Fitting a helical minibinder to a phasin domain

A binding site spread along helices poses a problem of mixed chemistry. On this target, a phasin domain-containing protein from Halomonadaceae, leucines, valines and aromatic rings lie among glutamines, serines and charged residues. A binder has to cover the oily groups without leaving the polar ones cut off from both water and hydrogen-bond partners.

The target sequence is: MSNATLDQATQQFESLFFAPARSYAALSLDYTEKLLAAQFDAVKAYSDVSLSQARAALDIKDAEGLRSYVEGQQKAAQDLSERLKDDAEKVVAMNQEFVQKSQKLAEDNLKAASKSTTKTTAK

The starting design, a 90-residue minibinder that meets the target with two helices, is: SFLEALRTNLKASIRIISADKALNVSLKNVSKAVLAKVEELAEEDEEYEELVEMLENVVEIYEEKEEFAEEVLEDLEEALEEVEEAIHHH

This is the structural model for those sequences.
Amino acid sequence: MSNATLDQATQQFESLFFAPARSYAALSLDYTEKLLAAQFDAVKAYSDVSLSQARAALDIKDAEGLRSYVEGQQKAAQDLSERLKDDAEKVVAMNQEFVQKSQKLAEDNLKAASKSTTKTTAK
Amino acid sequence: SFLEALRTNLKASIRIISADKALNVSLKNVSKAVLAKVEELAEEDEEYEELVEMLENVVEIYEEKEEFAEEVLEDLEEALEEVEEAIHHH
């Protein structure tokens, strides 16, 4: 029975060819998680502003209340404008960083393969 | 694959900015509706003219933000198209 030899060959194949794929998968899941968190944060921020302004609208009873509502809309517009800019910068930076880290991972894997071959030869 | 993971990340990024834009459009429409009513009031009482000017500024801010979001989405969608072409190159 050569089951132990087959298991040995299977493990060698997995470590040489599948471990880099797992590293890319882990990196991809990390960035997917970060982007999902950013999405929930954005939805919460916009919802909080929308609800606050809806409640302010219910309190409009006279010209002073209307002025307070309009001032609140002005503040909300400014705050949400800044958030959109921040969200756009964040998603662009996350995608650029993902590309850079993926390129670095690929380079490190190729260097490791070359060193393994060179080290065996030098011995 | 790297290209498939990048495609997934770009699609998620587009969803974030699209959601921001959709909520911005909703708030703009509410502000426009309020502006229309305050303009009617200002025709008969100049006390409301300052509020008209404030609401016009609010609508302008939302319009500028909508244009910015559209530009960001165009850039992300172009990047996504390039990635999808590279995937289908094979």

All structures and outcomes here come from computational prediction of the interface, not from measurement. Each trial makes one substitution in the reference, the best design so far, and a substitution is carried forward only where stated.

What happens on changing asparagine 9 to arginine in the binder's first helix? Result: the variant ranks lower. Asn9 rests against target Leu35, whereas the longer arginine reaches target Tyr31 and Phe98. Binder Ala5, Ala12 and Ile16 also lose contacts, suggesting that it disturbs the surrounding fit.

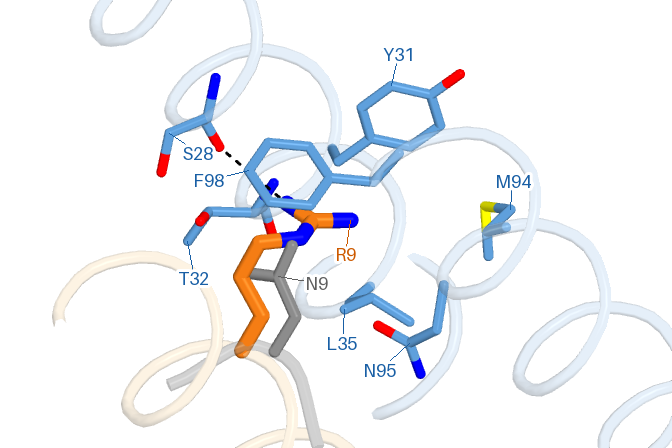
Asparagine 9 to arginine near target Tyr31, Leu35 and Phe98, with the old side chain gray, the new one orange and target residues blue. The close-ups each come from a single predicted structure, whose polar contacts are dashed; the description keeps to bonds found in a majority of the models.

How does alanine 12 to isoleucine, one turn along, fare? Result: predicted affinity increases sharply, and this becomes the reference. Alanine touches only target Leu35, while isoleucine also covers Leu36 and Gln39, probably burying more nonpolar surface. Binder Arg15, Ile16 and Leu23 pick up contacts too.

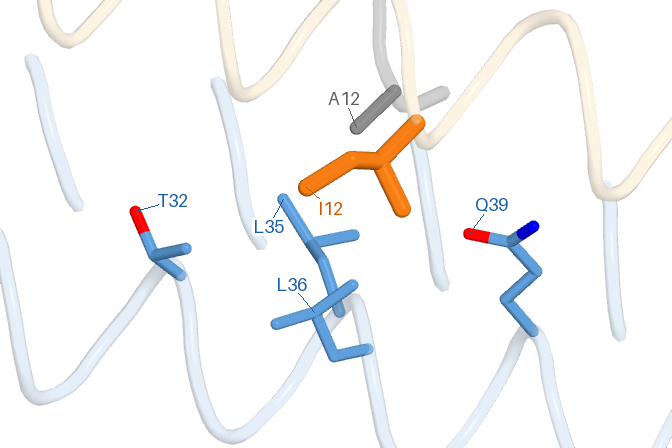
Alanine 12 to isoleucine, with target Leu35, Leu36 and Gln39.

What about methionine 54 to phenylalanine in the second helix? Result: the ranking is essentially unchanged. The ring meets target Val70, Glu71 and Gln74 just as the flexible methionine does, so either hydrophobic shape seems acceptable.

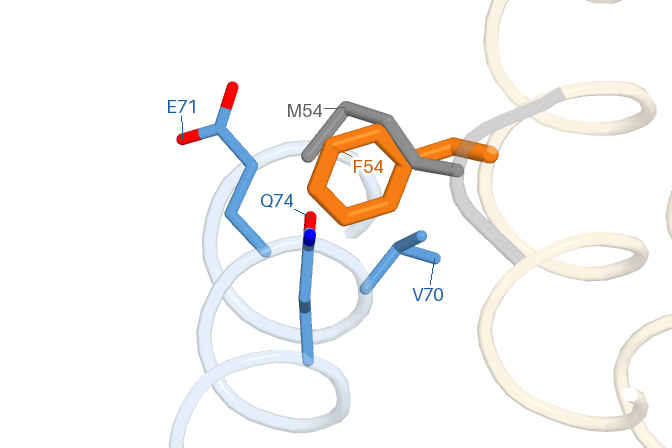
Methionine 54 to phenylalanine, with target Val70, Glu71 and Gln74.

What does threonine 8 to leucine do in the first helix? Result: it underperforms in silico. Both side chains only graze target Thr32, so the local contacts offer no explanation. Elsewhere, the losses include binder Ile12's contact with target Gln39.

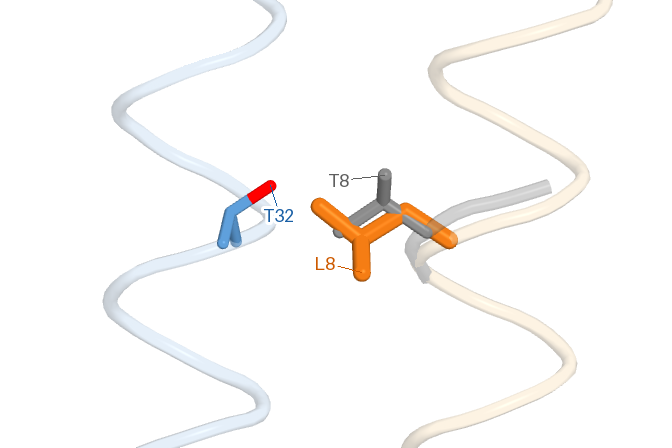
Threonine 8 to leucine, beside target Thr32.

How does the first helix respond to isoleucine 16 to asparagine? Result: the substitution is predicted to destabilize the complex. Ile16 nestles among target Ala38, Gln39, Asp87 and Val91. Asparagine keeps Gln39 and hydrogen-bonds to the backbone of target Leu35, which apparently does not repay the lost packing.

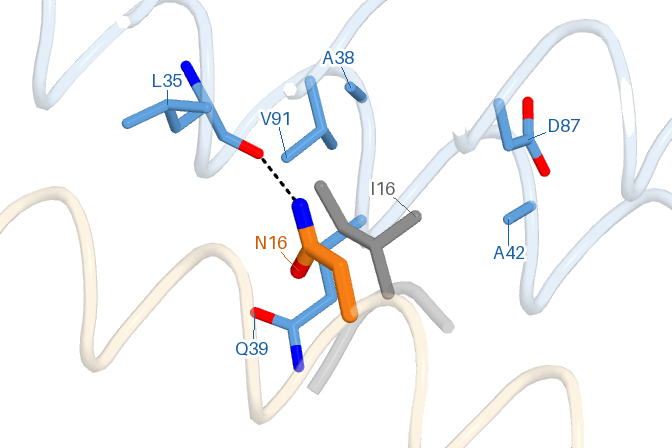
Isoleucine 16 to asparagine, among target Leu35, Ala38, Gln39, Asp87 and Val91.

What follows from changing isoleucine 12 to asparagine? Result: the design ranks far lower. The polar side chain retains target Leu35 but gives up Leu36 and Gln39, and binder Asn9 loses a hydrogen bond to target Thr32. An amide seems a poor match for neighbouring leucines.

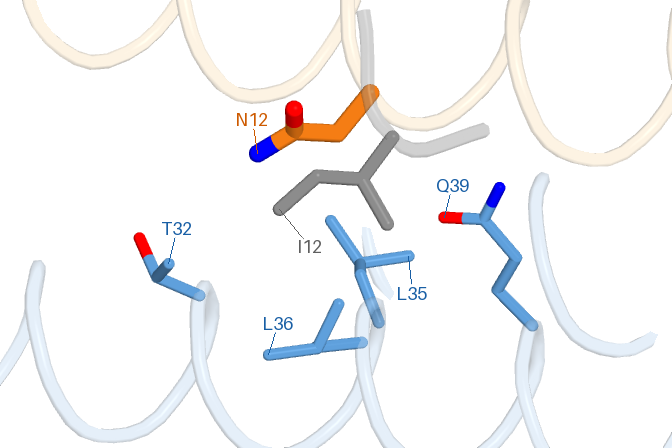
Isoleucine 12 to asparagine, with target Thr32, Leu35, Leu36 and Gln39.

How does asparagine 9 to tyrosine compare? Result: by the model, it is much less likely to bind. The hydrogen bond to target Thr32 and the contact with Leu35 give way to a contact with Leu36. The binder shifts, perhaps to accommodate the ring, and its Phe2 and Ala5 come away from target Phe98.

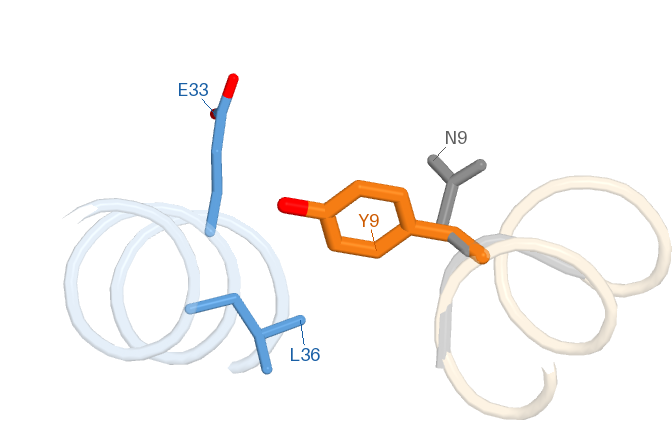
Asparagine 9 to tyrosine near target Glu33 and Leu36, with the old binder laid onto the new pose.

And asparagine 9 to serine? Result: predicted affinity decreases steeply. Serine hydrogen-bonds to target Asn95 and touches Phe98, leaving Thr32 and Leu35. All three replacements at this position lose Leu35, which suggests that asparagine's particular reach matters more than polarity alone.

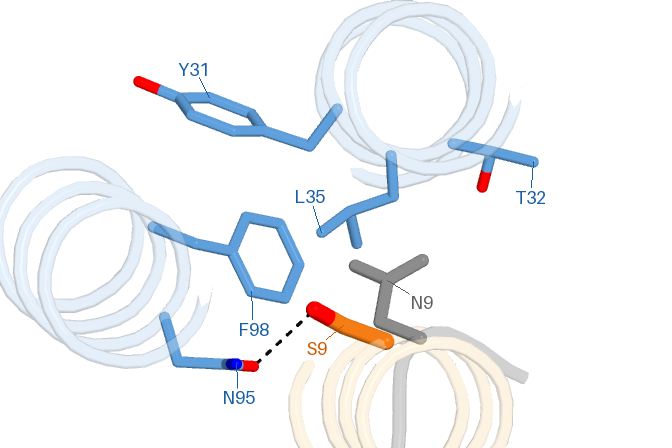
Asparagine 9 to serine, with target Thr32, Leu35, Asn95 and Phe98.

What is the effect of leucine 6 to isoleucine, early in the first helix? Result: it ranks lower. Leucine lies against target Phe98 and Val99, but its isomer reaches only Phe98. Branching closer to the backbone probably fits this patch less well.

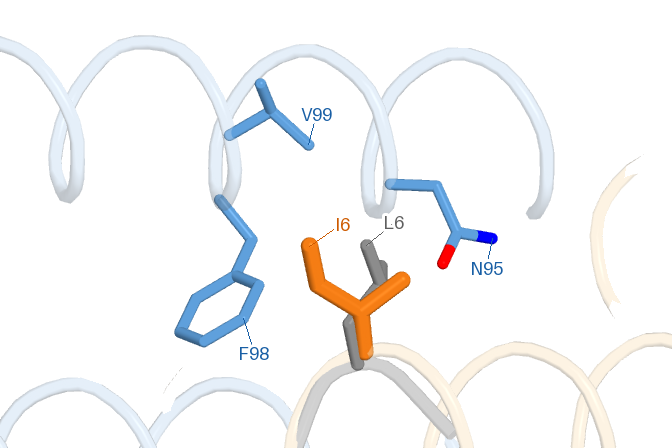
Leucine 6 to isoleucine, with target Phe98 and Val99.

Where does isoleucine 12 to valine land? Result: it underperforms the reference in silico. One carbon smaller, valine holds target Leu35 and Leu36 but misses Gln39. Together with alanine and asparagine, this points to a need for both hydrophobicity and length here.

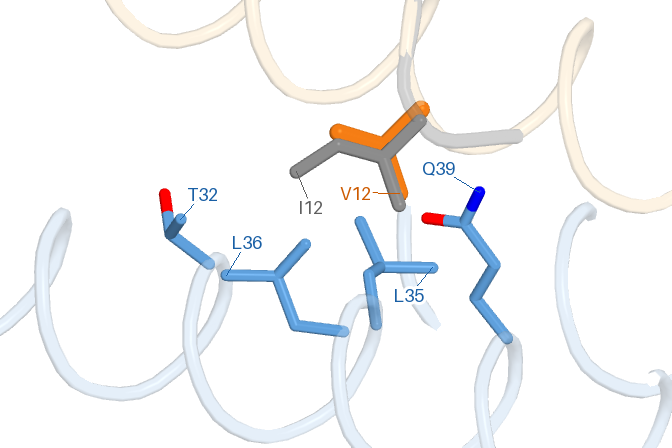
Isoleucine 12 to valine, with target Leu35, Leu36 and Gln39.

What comes of leucine 10 to glutamate in the first helix? Result: predicted affinity decreases. Either residue merely brushes target Asn95, so the cost may be indirect. Binder Ile12 parts from target Gln39, and binder Leu23 from target Val49.

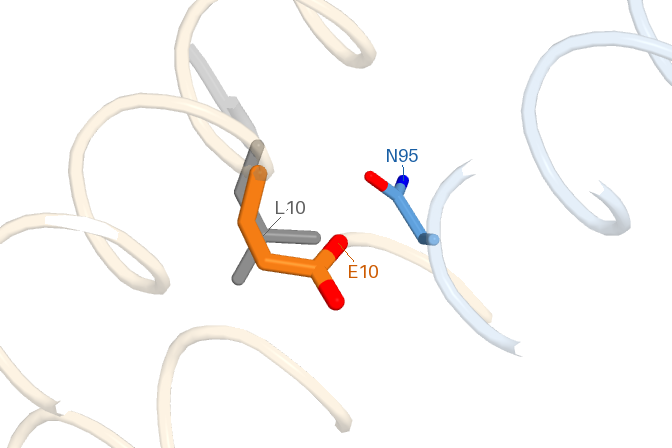
Leucine 10 to glutamate, beside target Asn95.

How does alanine 19 to valine fare, farther along that helix? Result: it is predicted to stabilize the complex and joins the reference. Alanine hardly reaches target Ala42 and Tyr46, whereas valine settles against both and against Val43. Its extra methyl groups plausibly fill spare room on this largely nonpolar patch.

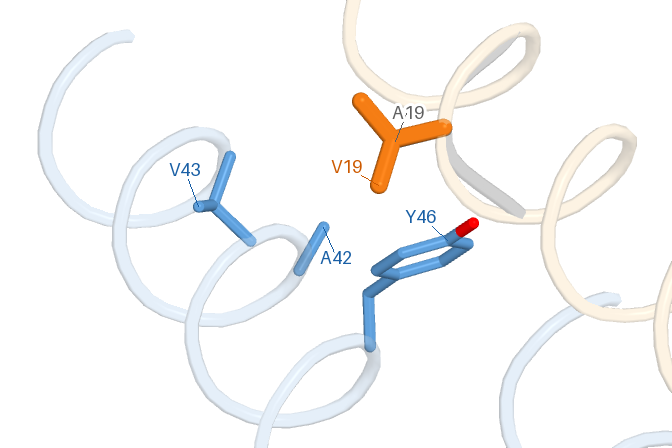
Alanine 19 to valine, with target Ala42, Val43 and Tyr46.

What does valine 58 to methionine do in the second helix? Result: predicted affinity holds about level. Methionine keeps target Gln74 and adds Gln73, while binder Ile61 loses target Ala77, so gains and losses may cancel.

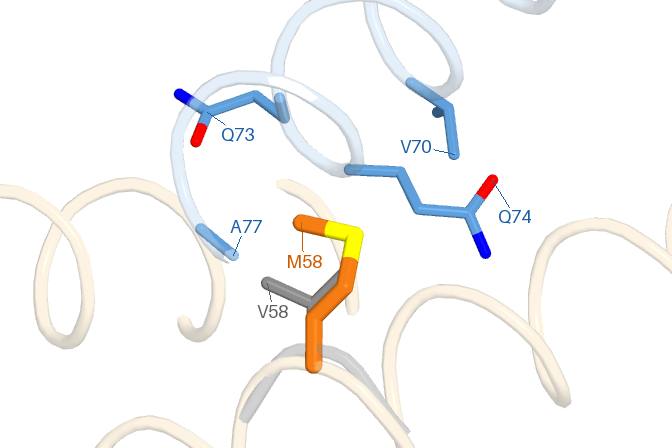
Valine 58 to methionine, with target Gln73, Gln74 and Ala77.

What about leucine 76 to glutamate, later in the second helix? Result: it is predicted to destabilize the complex severely. Leucine only skims target Val91, and glutamate skims Val92 and Asn95, so direct contacts explain little. Binder Ile12, Ile16 and Val19 all lose contacts, hinting that a charge here unsettles how the first helix sits.

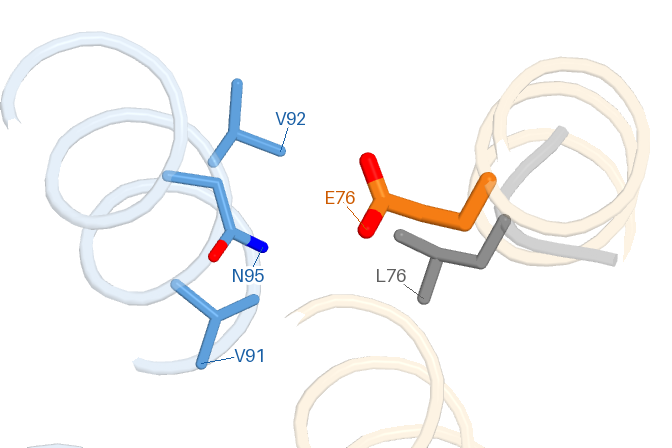
Leucine 76 to glutamate, with target Val91, Val92 and Asn95.

How does lysine 65 to threonine, midway along the second helix, compare? Result: it outperforms in silico and becomes the reference. Threonine preserves lysine's hydrogen bond to target Ser81 and adds packing against Leu84. A hydroxyl beside a methyl group seems well suited to this mixed surface. Binder Tyr62 also gains a hydrogen bond to target Gln73.

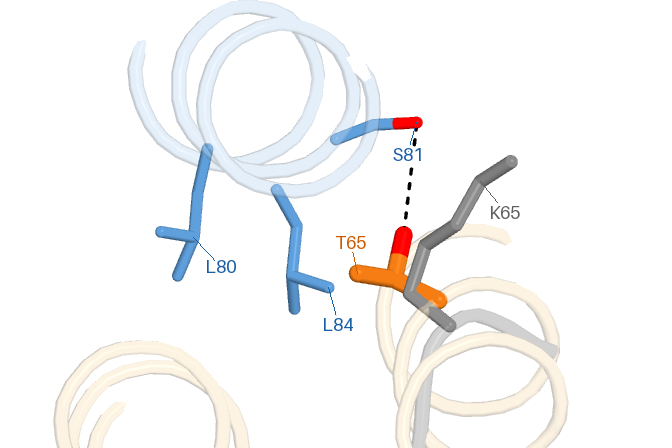
Lysine 65 to threonine, with target Ser81 and Leu84.

What happens with valine 58 to isoleucine? Result: the two rank about equally. Valine now touches target Gln73 and Gln74, and isoleucine adds Val70, while binder Met54 loses target Gln74. As with methionine, a larger side chain brings no evident advantage.

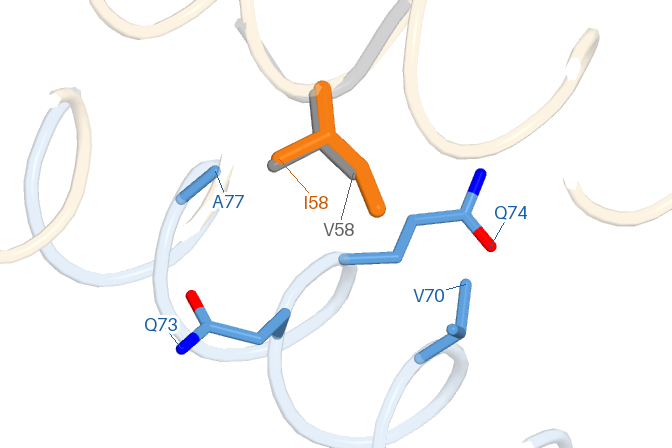
Valine 58 to isoleucine, with target Val70, Gln73 and Gln74.

Where does leucine 23 to valine, in the first helix, land? Result: the model makes it less likely to bind. Leucine spans target Tyr46, Val49 and Leu80, but valine appears too short and keeps only Tyr46. Binder Val19 also slips off target Ala42 and Val43.

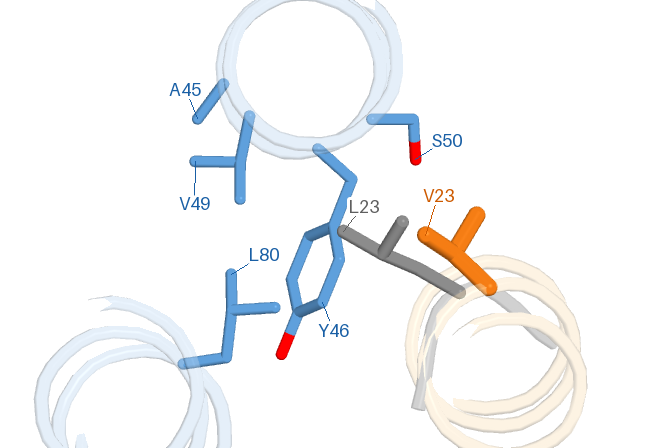
Leucine 23 to valine, with target Tyr46, Val49 and Leu80.

What is the effect of phenylalanine 2 to tryptophan at the binder's tip? Result: it performs much the same in silico. The larger ring retains target Phe98, Val99 and Ser102 and extends to Tyr24 and Gln103. The contacts do not explain why this wider coverage earns nothing.

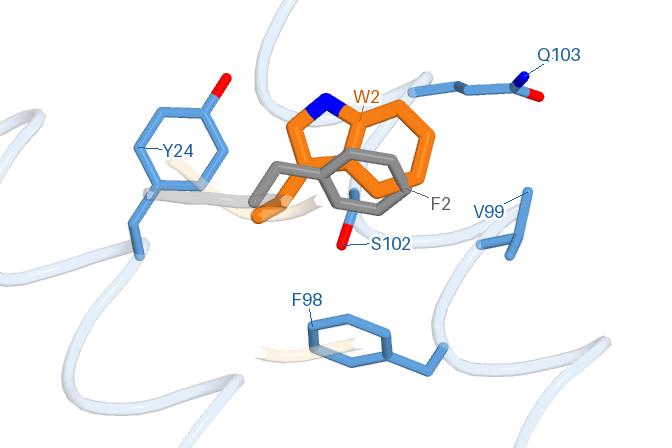
Phenylalanine 2 to tryptophan, with target Tyr24, Phe98, Val99, Ser102 and Gln103.

How does isoleucine 16 to leucine fare? Result: it ranks lower. Leucine keeps target Ala38, Gln39 and Asp87 but loses Leu35 and Val91. Since asparagine also falls short, the position seems to favor isoleucine's shape as well as its nonpolar character.

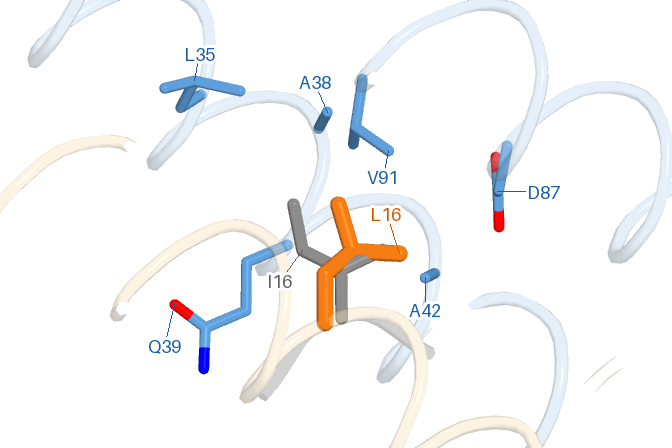
Isoleucine 16 to leucine, among target Leu35, Ala38, Gln39, Asp87 and Val91.

The best design overall combines alanine 12 to isoleucine, alanine 19 to valine and lysine 65 to threonine. It ranks far higher than the start, and its interface is predicted with confidence.

Its sequence is: SFLEALRTNLKISIRIISVDKALNVSLKNVSKAVLAKVEELAEEDEEYEELVEMLENVVEIYEETEEFAEEVLEDLEEALEEVEEAIHHH

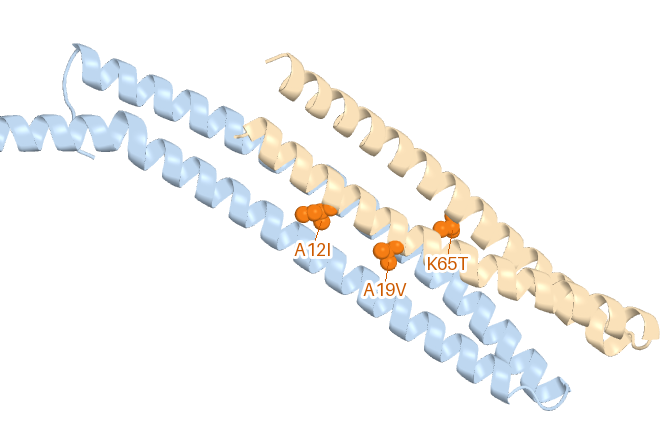
The whole final complex, with the target pale blue, the binder pale orange and the side chains that differ from the start as orange spheres.

Against this target, the predictions favor closely fitted hydrophobic side chains along the binder's first helix. These are Leu6 against target Phe98 and Val99, Ile12 across target Leu35, Leu36 and Gln39, Ile16 between target Leu35 and Val91, Val19 at target Ala42, Val43 and Tyr46, and Leu23 reaching target Val49 and Leu80. Compact polar residues are preferred where they can both hydrogen-bond and pack, as binder Asn9 does with target Thr32 and Leu35, and binder Thr65 with target Ser81 and Leu84.

Binder positions 2, 54 and 58 accept the larger hydrophobic residues tried, without clear benefit. The predictions argue against shortening positions 12 or 23, putting a polar amide at 12 or 16, moving the branch point at 6 or 16, and replacing Asn9. They also disfavor leucine at 8 and glutamate at 10 or especially 76, even though those positions scarcely meet the target.